Q: The target is a BolA family transcriptional regulator from Pseudomonadota: MSVIISAQAMDAALRQRLAPTRLEVIDESYQHAGHAGANDSGVGTHFRVRIAGPAFDGKTRVARHRLVYDALQDFIDQGVHAIAIEVL

The starting design is an antibody Fv: VH: QVQLVQSGAEVKKPGASVKVSCKASGYTFTRYYINWMRQAPGQGLEWMGWIRANNGDTTYADKFQGRVTFTLDTSISTAYMELSRLRSDDTAVYYCARGRNILTGEFDYWGQGTLVTVSS VL: DVVMTQSPLSLPVTLGQPASISCRSSQSIESEFYPAALHWYLQKPGQSPQLLIYLVELRASGVPDRFSGSGSGTDFTLKISRVEAEDVGVYYCMQYLQGRATFGQGTKLEIK

Co-folded model of the target and the binder:
């Protein structure tokens, strides 16, 4: 089944799945409109995740990125083109 | 269990086309993407491109742009690669592989390979 | 196109000894916000390639812990702490910058 792709839905999923102490999900799709990967609406394709929490303790940068990608796999399956990750 | 089963070996003459199939099982076909690679005898791996199974979007390696076409039949969970205007240096084993995550690009399951021989 | 250069191309190793394979990219394949999509595959004699290491350092399912990956920027390394007979084959690195993959030339590992 599909999920709704939005910053709000991704924020809710990350809170549920990773229990972060800080979280911001930003839809940056408008910055990529008219370039590869943009949809007609200019929304729902490119996101930035700024996140902190104990789930990241002791992990390498690569492992931290993988943790976020895994937590958002269903969104990626449905059409997210890019996720920039800032672990705070 | 995830499995990719490819069509059998082909012998072609220069100038012909070949179409290789890759039938997927053991997972939801439309949630992943299919990559195509080839390997000339005694040579390394060469990426040819991918197709996204949920919508048919493609990316072709520059070397193959204009000669290769990827297609799907989602009703039978099958991907196809067609290479046209074959030359003798297109003789290779052709592989399909499932891309686990289109953002990170690891190819986690591979087909068994299909030998295509192009001879005059 | 991002060019991946492996060294050595031929790697004879004594059973039980360590092995190290280098992979270098013609440009950086990572950024502040995206990890390097750098993967390693092993092709055993007569077999299809199999995923060994992904995202520089993560082992694929079933891969023994004597295999490790490391690196950043343009310089990446695969290490085998103790080579076993079953490790014979050709090792390939692959980058996947912005959805476009290129492989290194391969490193043939043999028991001497």
């Amino acid at each position: 089944m599909s999920v709704i792709i939005s910053a709000q839905a991704m924020d809710a999923a990350l809170r549920q799945r990773l229990a972060p102490t800080r979280l911001e999900v930003i839809d940056e799709s408008y910055q990529h409109a008219g370039h590869a990967g943009a949809n007609d609406s200019g929304v729902g394709t490119h996101f930035r995740v700024r996140i902190a929490g104990p789930a990241f303790d002791g992990k390498t940068r690569v492992a931290r990125h993988r943790l976020v990608y895994d937590a958002l796999q269903d969104f990626i399956d449905q059409g997210v083109h890019a996720i920039a990750i800032e672990v705070l | 269990q995830v499995q990719l089963v490819q069509s059998g070996a082909e012998v072609k003459k220069p100038g012909a086309s070949v179409k290789v199939s890759c039938k997927a099982s053991g997972y939801t076909f439309t949630r992943y993407y299919i990559n195509w690679m080839r390997q000339a005898p005694g040579q390394g791996l060469e990426w040819m491109g991918w197709i996204r199974a949920n919508n048919g979007d493609t990316t072709y390696a520059d070397k193959f742009q204009g000669r290769v076409t990827f297609t799907l039949d989602t009703s039978i969970s099958t991907a196809y690669m067609e290479l046209s205007r074959l030359r003798s240096d297109d003789t290779a084993v052709y592989y399909c592989a499932r891309g686990r995550n289109i953002l990170t690009g690891e190819f986690d399951y591979w087909g068994q390979g299909t030998l295509v021989t192009v001879s005059s | 196109d991002v060019v991946m250069t492996q060294s050595p191309l031929s790697l004879p190793v004594t059973l039980g000894q360590p092995a190290s394979i280098s992979c270098r990219s013609s440009q950086s394949i990572e950024s502040e916000f995206y990890p390097a999509a750098l993967h390693w595959y092993l092709q055993k004699p007569g077999q299809s390639p199999q995923l060994l290491i992904y995202l520089v350092e993560l082992r694929a399912s079933g891969v023994p812990d004597r295999f490790s990956g490391s690196g950043s920027g343009t310089d990446f390394t695969l290490k085998i702490s103790r080579v076993e007979a079953e490790d014979v084959g050709v090792y390939y690195c692959m980058q996947y910058l912005q959805g476009r993959a290129t492989f290194g030339q391969g490193t043939k590992l043999e028991i001497k």

How does it sit on the target?

A: The structures and outcomes described here are a model's predictions, unverified by measurement. Numbering is sequential along each chain; binder residues carry VH or VL, and unlabelled residues are the target's.

In CDR-L1, VL F33 pairs backbone to backbone with strand residue I85, VL Y34 rests on I83 and A84, and VL P35 lies against helix residues H65 and Y69. CDR-L2 covers T60 and V62. From CDR-H3, VH L103 nestles among Y69, I76, H81 and I83, while VH T104 touches Y69. Polar contacts include VH R31 with D77, VH R100 with D70 and VH N101 with Q73. This design is the first incumbent, the running best against which a variant is compared.

Q: Does VH R31Y/VL P35A hurt binding?

A: Yes, it is predicted to hurt. The substitutions remove the charge that pairs with D77 and the ring that meets H65 and Y69. No reliable pose emerges, so the new contacts are unknown, and neither substitution can be blamed alone.

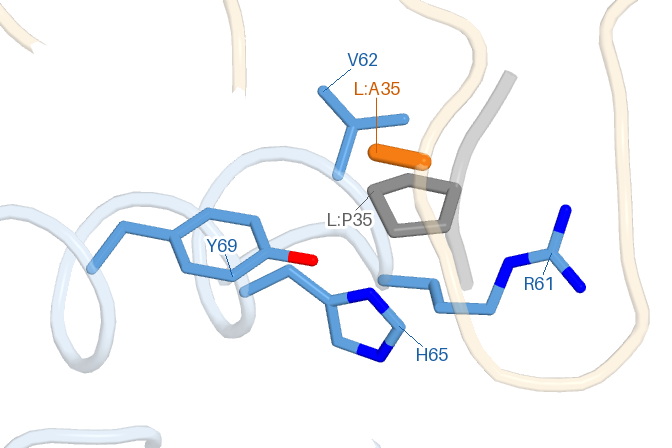
VL P35A, with the old side chain gray, the new one orange, and target residues R61, V62, H65 and Y69 blue. The close-ups each come from a single predicted structure, whose polar contacts are dashed; some don't hold up in repeat predictions, and the text doesn't count them.

Q: With VL P35I, does the binder attach better than before?

A: Yes, it is predicted to attach far better, and this becomes the incumbent. Where proline meets H65 and Y69, isoleucine lies against R61, V62 and H65, suggesting that a branched hydrocarbon suits this part of the helix. Elsewhere, VH R100 loses its close approach to the like-charged R66 and gains a salt bridge with D77, though VH N101 and VL Y34 each lose a hydrogen bond.

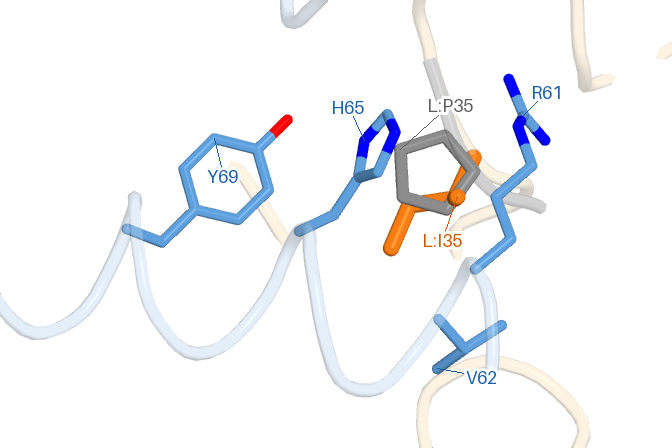
VL P35I beside target residues R61, V62, H65 and Y69.

Q: After VH T104L, how well does it bind?

A: Better, the model predicts, so the substitution joins VL P35I in the incumbent. Threonine touches only Y69, whereas leucine also reaches R66, plausibly using the greasy stem of that arginine. VH N101 regains its hydrogen bond to Q73.

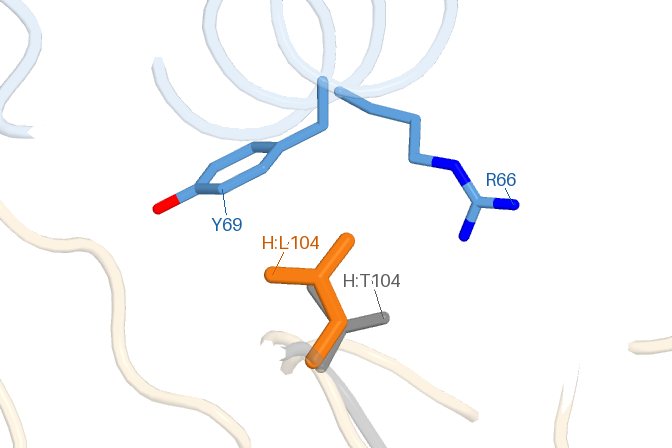
VH T104L beside target residues R66 and Y69.

Q: Does VH E106Q/VL L58F raise, lower or preserve binding?

A: It preserves predicted binding, and the incumbent stays. Neutralizing VH E106 removes a salt bridge it makes with R66, while VL F58 extends the leucine's contact with V62 to A63 and R66. A loss and a gain may cancel, or both may matter little.

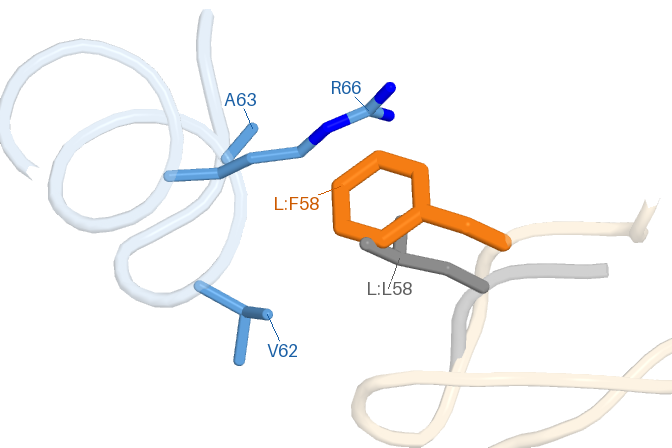
VL L58F beside target residues V62, A63 and R66.

Q: What does VH N54K/VH R100G do to the interaction?

A: It greatly loosens the modelled interaction. In CDR-H2, VH N54 hydrogen-bonds to the backbone of D77, but lysine only grazes M1 and D74. Glycine gives up the salt bridge from VH R100 to D77 and nearly all contact with Q73, and the binder shifts. Losing hold around D77 is a likely cause, with each substitution's share unknown.

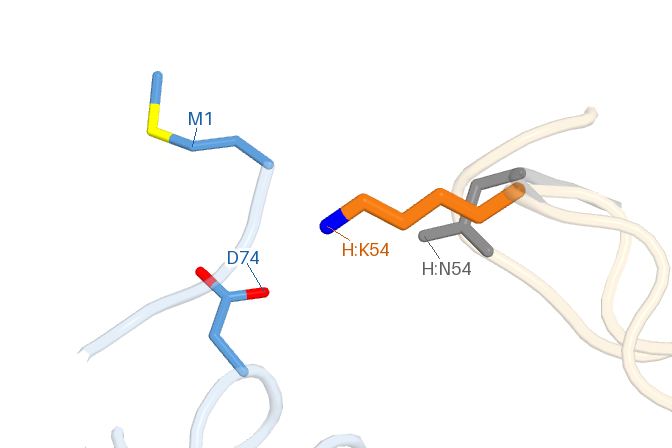
VH N54K near target residues M1 and D74, with the old binder laid onto the new pose.

Q: Does VL F33Y hurt binding?

A: Yes, predicted binding suffers badly. Phenylalanine lies against R48, A84 and E86 and pairs its backbone with I85. Tyrosine instead hydrogen-bonds to E28 and H32, and its backbone pairs with I83. The added hydroxyl seems to draw the loop out of register along the strand, and VH R52, VH N54 and VH L103 each lose a contact.

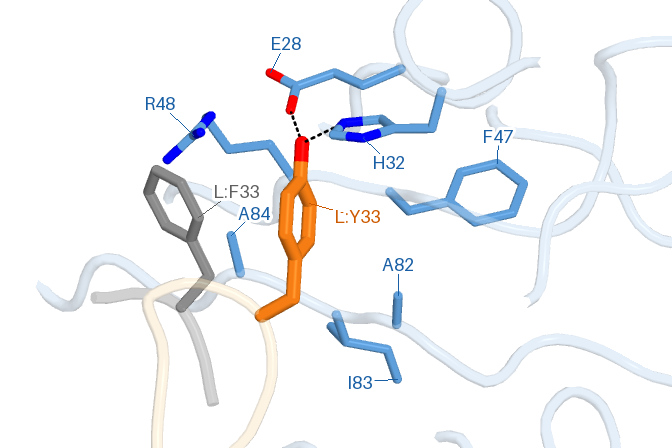
VL F33Y among target residues including E28, H32, R48, I83 and A84, with the old binder laid onto the new pose.

Q: Does the binder attach better after VH L103V/VL L58S?

A: No, it is expected to attach much less well. Valine keeps Y69, I76 and H81 but no longer reaches I83, and serine scarcely meets V62, where VL L58 rests. The pose shifts, and VH R100 loses its salt bridge. Both substitutions shrink a hydrophobic contact, so either could be responsible.

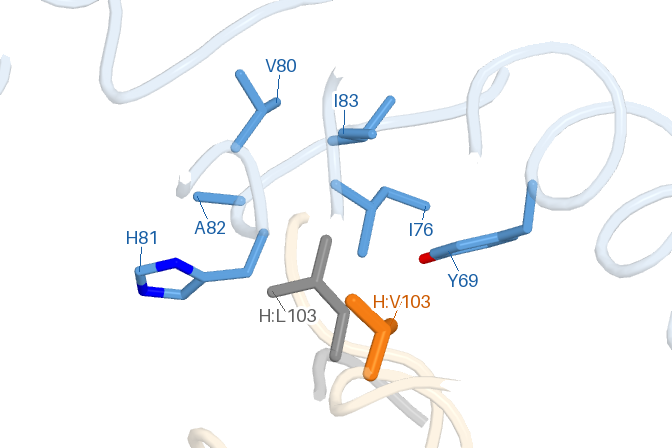
VH L103V among target residues Y69, I76, V80, H81, A82 and I83.

Q: How well does it bind with VH L104G?

A: Far less well, by prediction. Leucine covers R66 and Y69, while glycine makes no lasting contact and may also make the loop floppier. The order of leucine over both threonine and glycine suggests that nonpolar reach matters here.

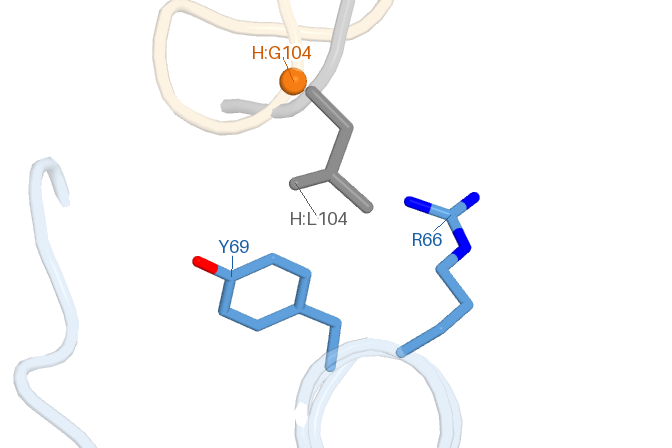
VH L104G beside target residues R66 and Y69.

Q: Is binding raised, lowered or preserved by VH R52E/VH L103Y?

A: Computed binding is sharply lowered. VH R52 hydrogen-bonds to the backbone of I76 and D77; glutamate cannot donate those bonds and brings negative charge near D77. Tyrosine touches H81 and A82 but loses the leucine's contacts with Y69, I76 and I83, perhaps because it is too bulky to fit between them. The two effects cannot be separated.

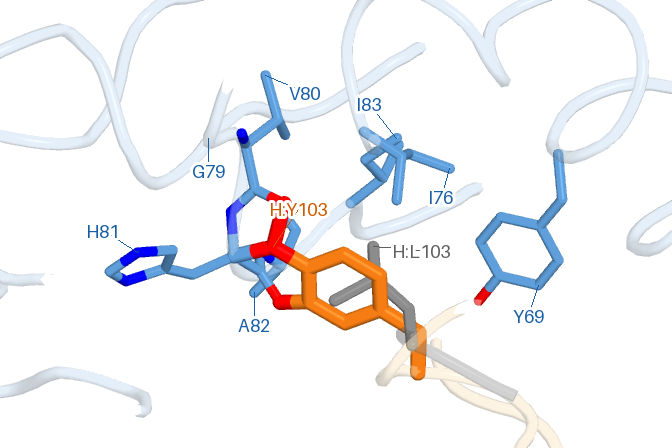
VH L103Y among target residues including Y69, I76, H81, A82 and I83.

Q: Say what VH L104V/VL I35D does to the interaction.

A: It is predicted to loosen it severely. The model cannot place this variant with confidence, so only general chemistry offers a reason. Valine is shorter than the leucine spanning R66 and Y69, and aspartate puts a charge where isoleucine fits against R61, V62 and H65.

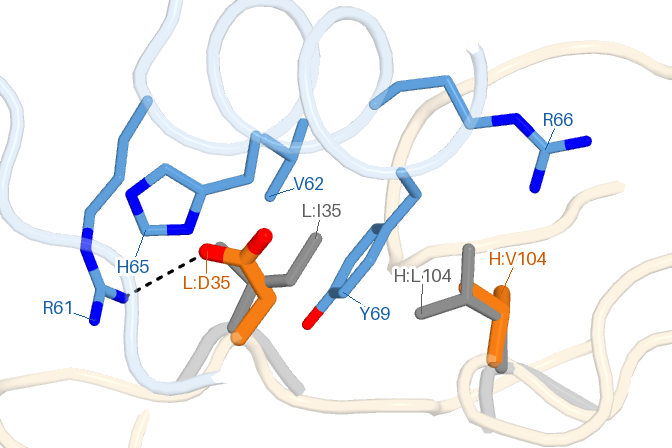
VL I35D and VH L104V with target residues R61, V62, H65, R66 and Y69.

Q: Does VL F33R hurt binding?

A: No, predicted binding is essentially unchanged, and the incumbent keeps phenylalanine. Arginine retains the contacts with R48, A84 and E86 and the backbone pairing with I85. It adds a salt bridge to E86, possibly offset by repulsion from R48. Set beside the tyrosine variant, this suggests that strand register matters more than an aromatic ring.

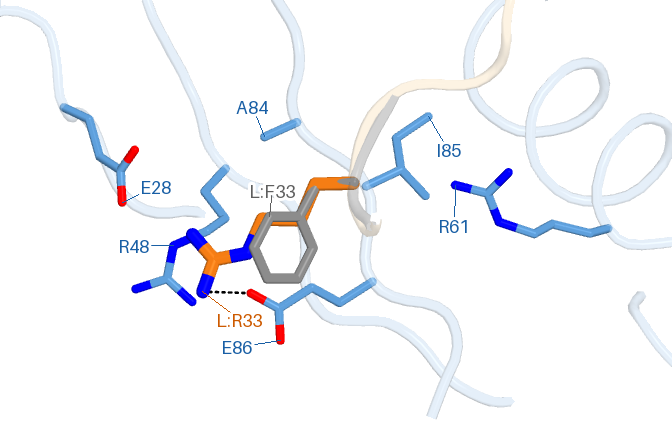
VL F33R among target residues E28, R48, R61, A84, I85 and E86.

Q: With VH N101Y/VL I35Y, does the binder attach better?

A: No, it attaches far less well in the model. VH Y101 trades the asparagine's hydrogen bond to Q73 for one to D70 and spreads across the helix. VL Y35 leaves R61 and V62 to lie on H65, Y69 and I85. The binder shifts, and VH L103 loses I76 and I83, so one or both rings may be prying it from its seat.

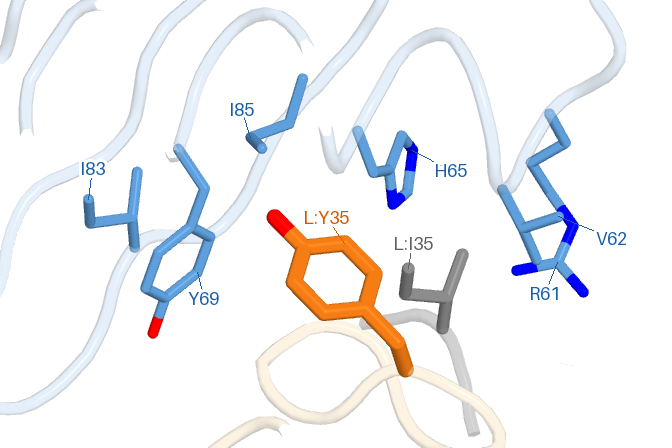
VL I35Y among target residues R61, V62, H65, Y69, I83 and I85.

Q: After VL A37M/VL G99Q, how well does it bind?

A: It is expected to bind better, and both substitutions enter the incumbent. Neither original residue has a stable contact with the target. Methionine now brushes Y69, and glutamine reaches from CDR-L3 to hydrogen-bond with the backbone of loop residue H81. That bond is a plausible contributor, but no variant isolates it.

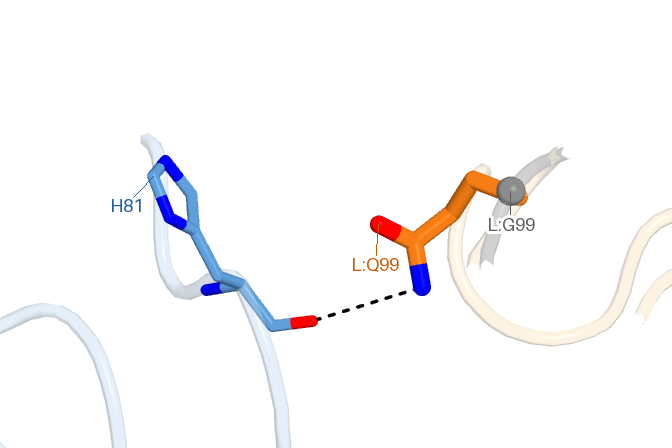
VL G99Q beside target residue H81.

Q: Indicate whether VH D57A/VL I35P raises, lowers or preserves binding.

A: It lowers predicted binding. VH position 57 has no persistent target contact with either side chain. Proline returns to H65 and Y69, giving up the isoleucine's hold on R61 and V62. This agrees with the earlier gain from VL P35I alone, although an indirect effect of VH D57A remains possible.

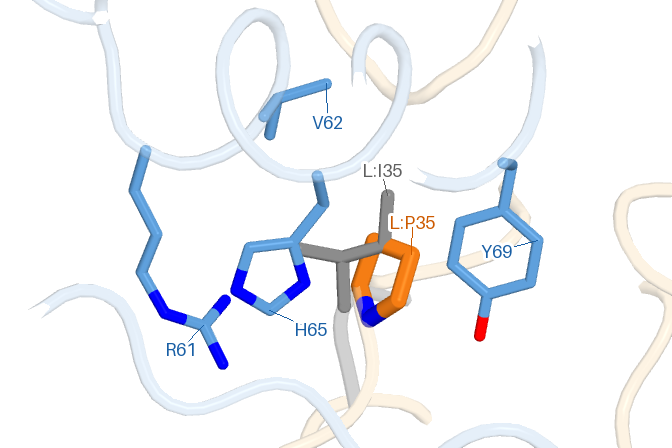
VL I35P beside target residues R61, V62, H65 and Y69.

Q: What does VH N101S do to the interaction?

A: It loosens the computed interaction a great deal. Serine still hydrogen-bonds to Q73 but lacks the asparagine's close fit against Q73 and I76. The hydrogen bond alone is apparently not enough.

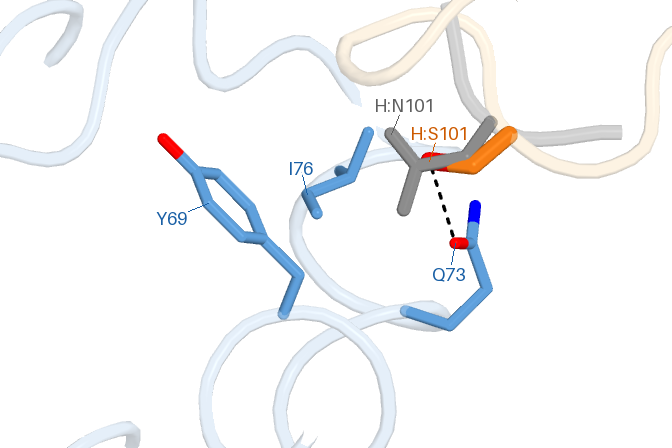
VH N101S beside target residues Y69, Q73 and I76.

Q: Does VH N101F hurt binding?

A: Yes, the predicted loss is large. Phenylalanine lies against R66, D70 and Q73, without the hydrogen bond to Q73 or the contact with I76. Together with the serine and tyrosine variants, this suggests that the site needs both the size and the polarity of asparagine.

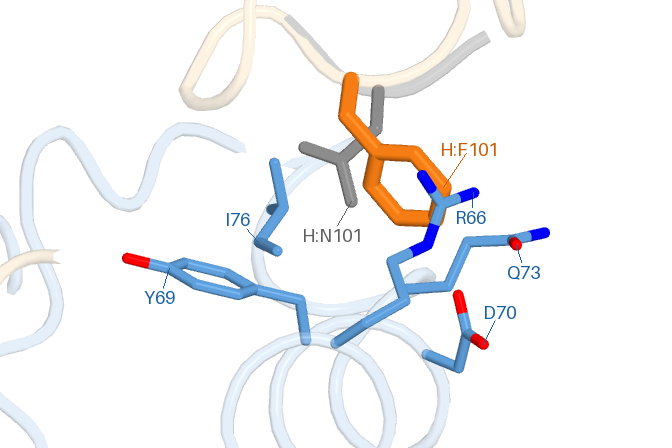
VH N101F among target residues R66, Y69, D70, Q73 and I76.

Q: Does the binder attach better after VH R100I/VL F33K?

A: No, it is predicted to attach less well. Isoleucine loses the salt bridge with D77 and only skims Q73. Lysine behaves much like arginine at VL position 33, keeping the backbone pairing with I85 and bridging to E86 near the like-charged R48. Since arginine is tolerated there, VH R100I is the likelier cause, though it is not tested alone.

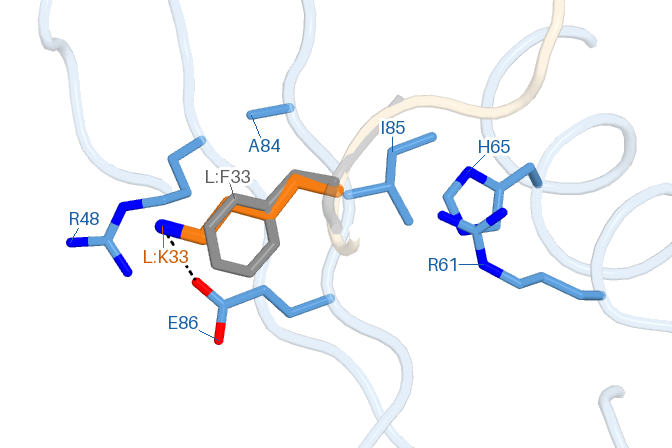
VL F33K among target residues R48, R61, H65, A84, I85 and E86.

Q: Which design ranks best overall?

A: The incumbent carrying VH T104L/VL P35I/VL A37M/VL G99Q. It is predicted to bind far better than the start, with a confidently modelled interface.

Its sequence is: VH: QVQLVQSGAEVKKPGASVKVSCKASGYTFTRYYINWMRQAPGQGLEWMGWIRANNGDTTYADKFQGRVTFTLDTSISTAYMELSRLRSDDTAVYYCARGRNILLGEFDYWGQGTLVTVSS VL: DVVMTQSPLSLPVTLGQPASISCRSSQSIESEFYIAMLHWYLQKPGQSPQLLIYLVELRASGVPDRFSGSGSGTDFTLKISRVEAEDVGVYYCMQYLQQRATFGQGTKLEIK

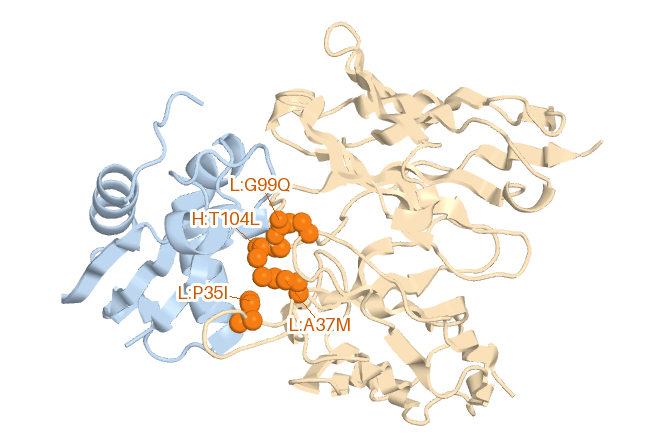
The whole final complex, with the target pale blue, the binder pale orange and the side chains that differ from the start as orange spheres.

Q: What does this target want from a binder?

A: Along the helix, the predictions favor medium-sized aliphatic side chains: VL I35 against R61, V62 and H65, VH L104 on Y69, and VH L103 among Y69, I76, H81 and I83. At the strand, they favor a residue at VL position 33 that keeps its backbone paired with I85, as phenylalanine and arginine do.

Around these, they favor well-fitted polar contacts: VH N101 on Q73, the positive charge of VH R100 at D77, and hydrogen bonds from VH R52 and VH N54 to the nearby backbone. VL Q99, reaching H81, is favored in combination with VL M37.

They argue against shrinking the CDR-H3 contact residues, placing tyrosine at VL position 33, or placing a ring at VH position 101. Less directly, from paired substitutions, they also disfavor tyrosine at VH position 103 or VL position 35, and an acid at VH position 52 or VL position 35. In these models, extra contacts do not pay when they displace the ones that seat the binder.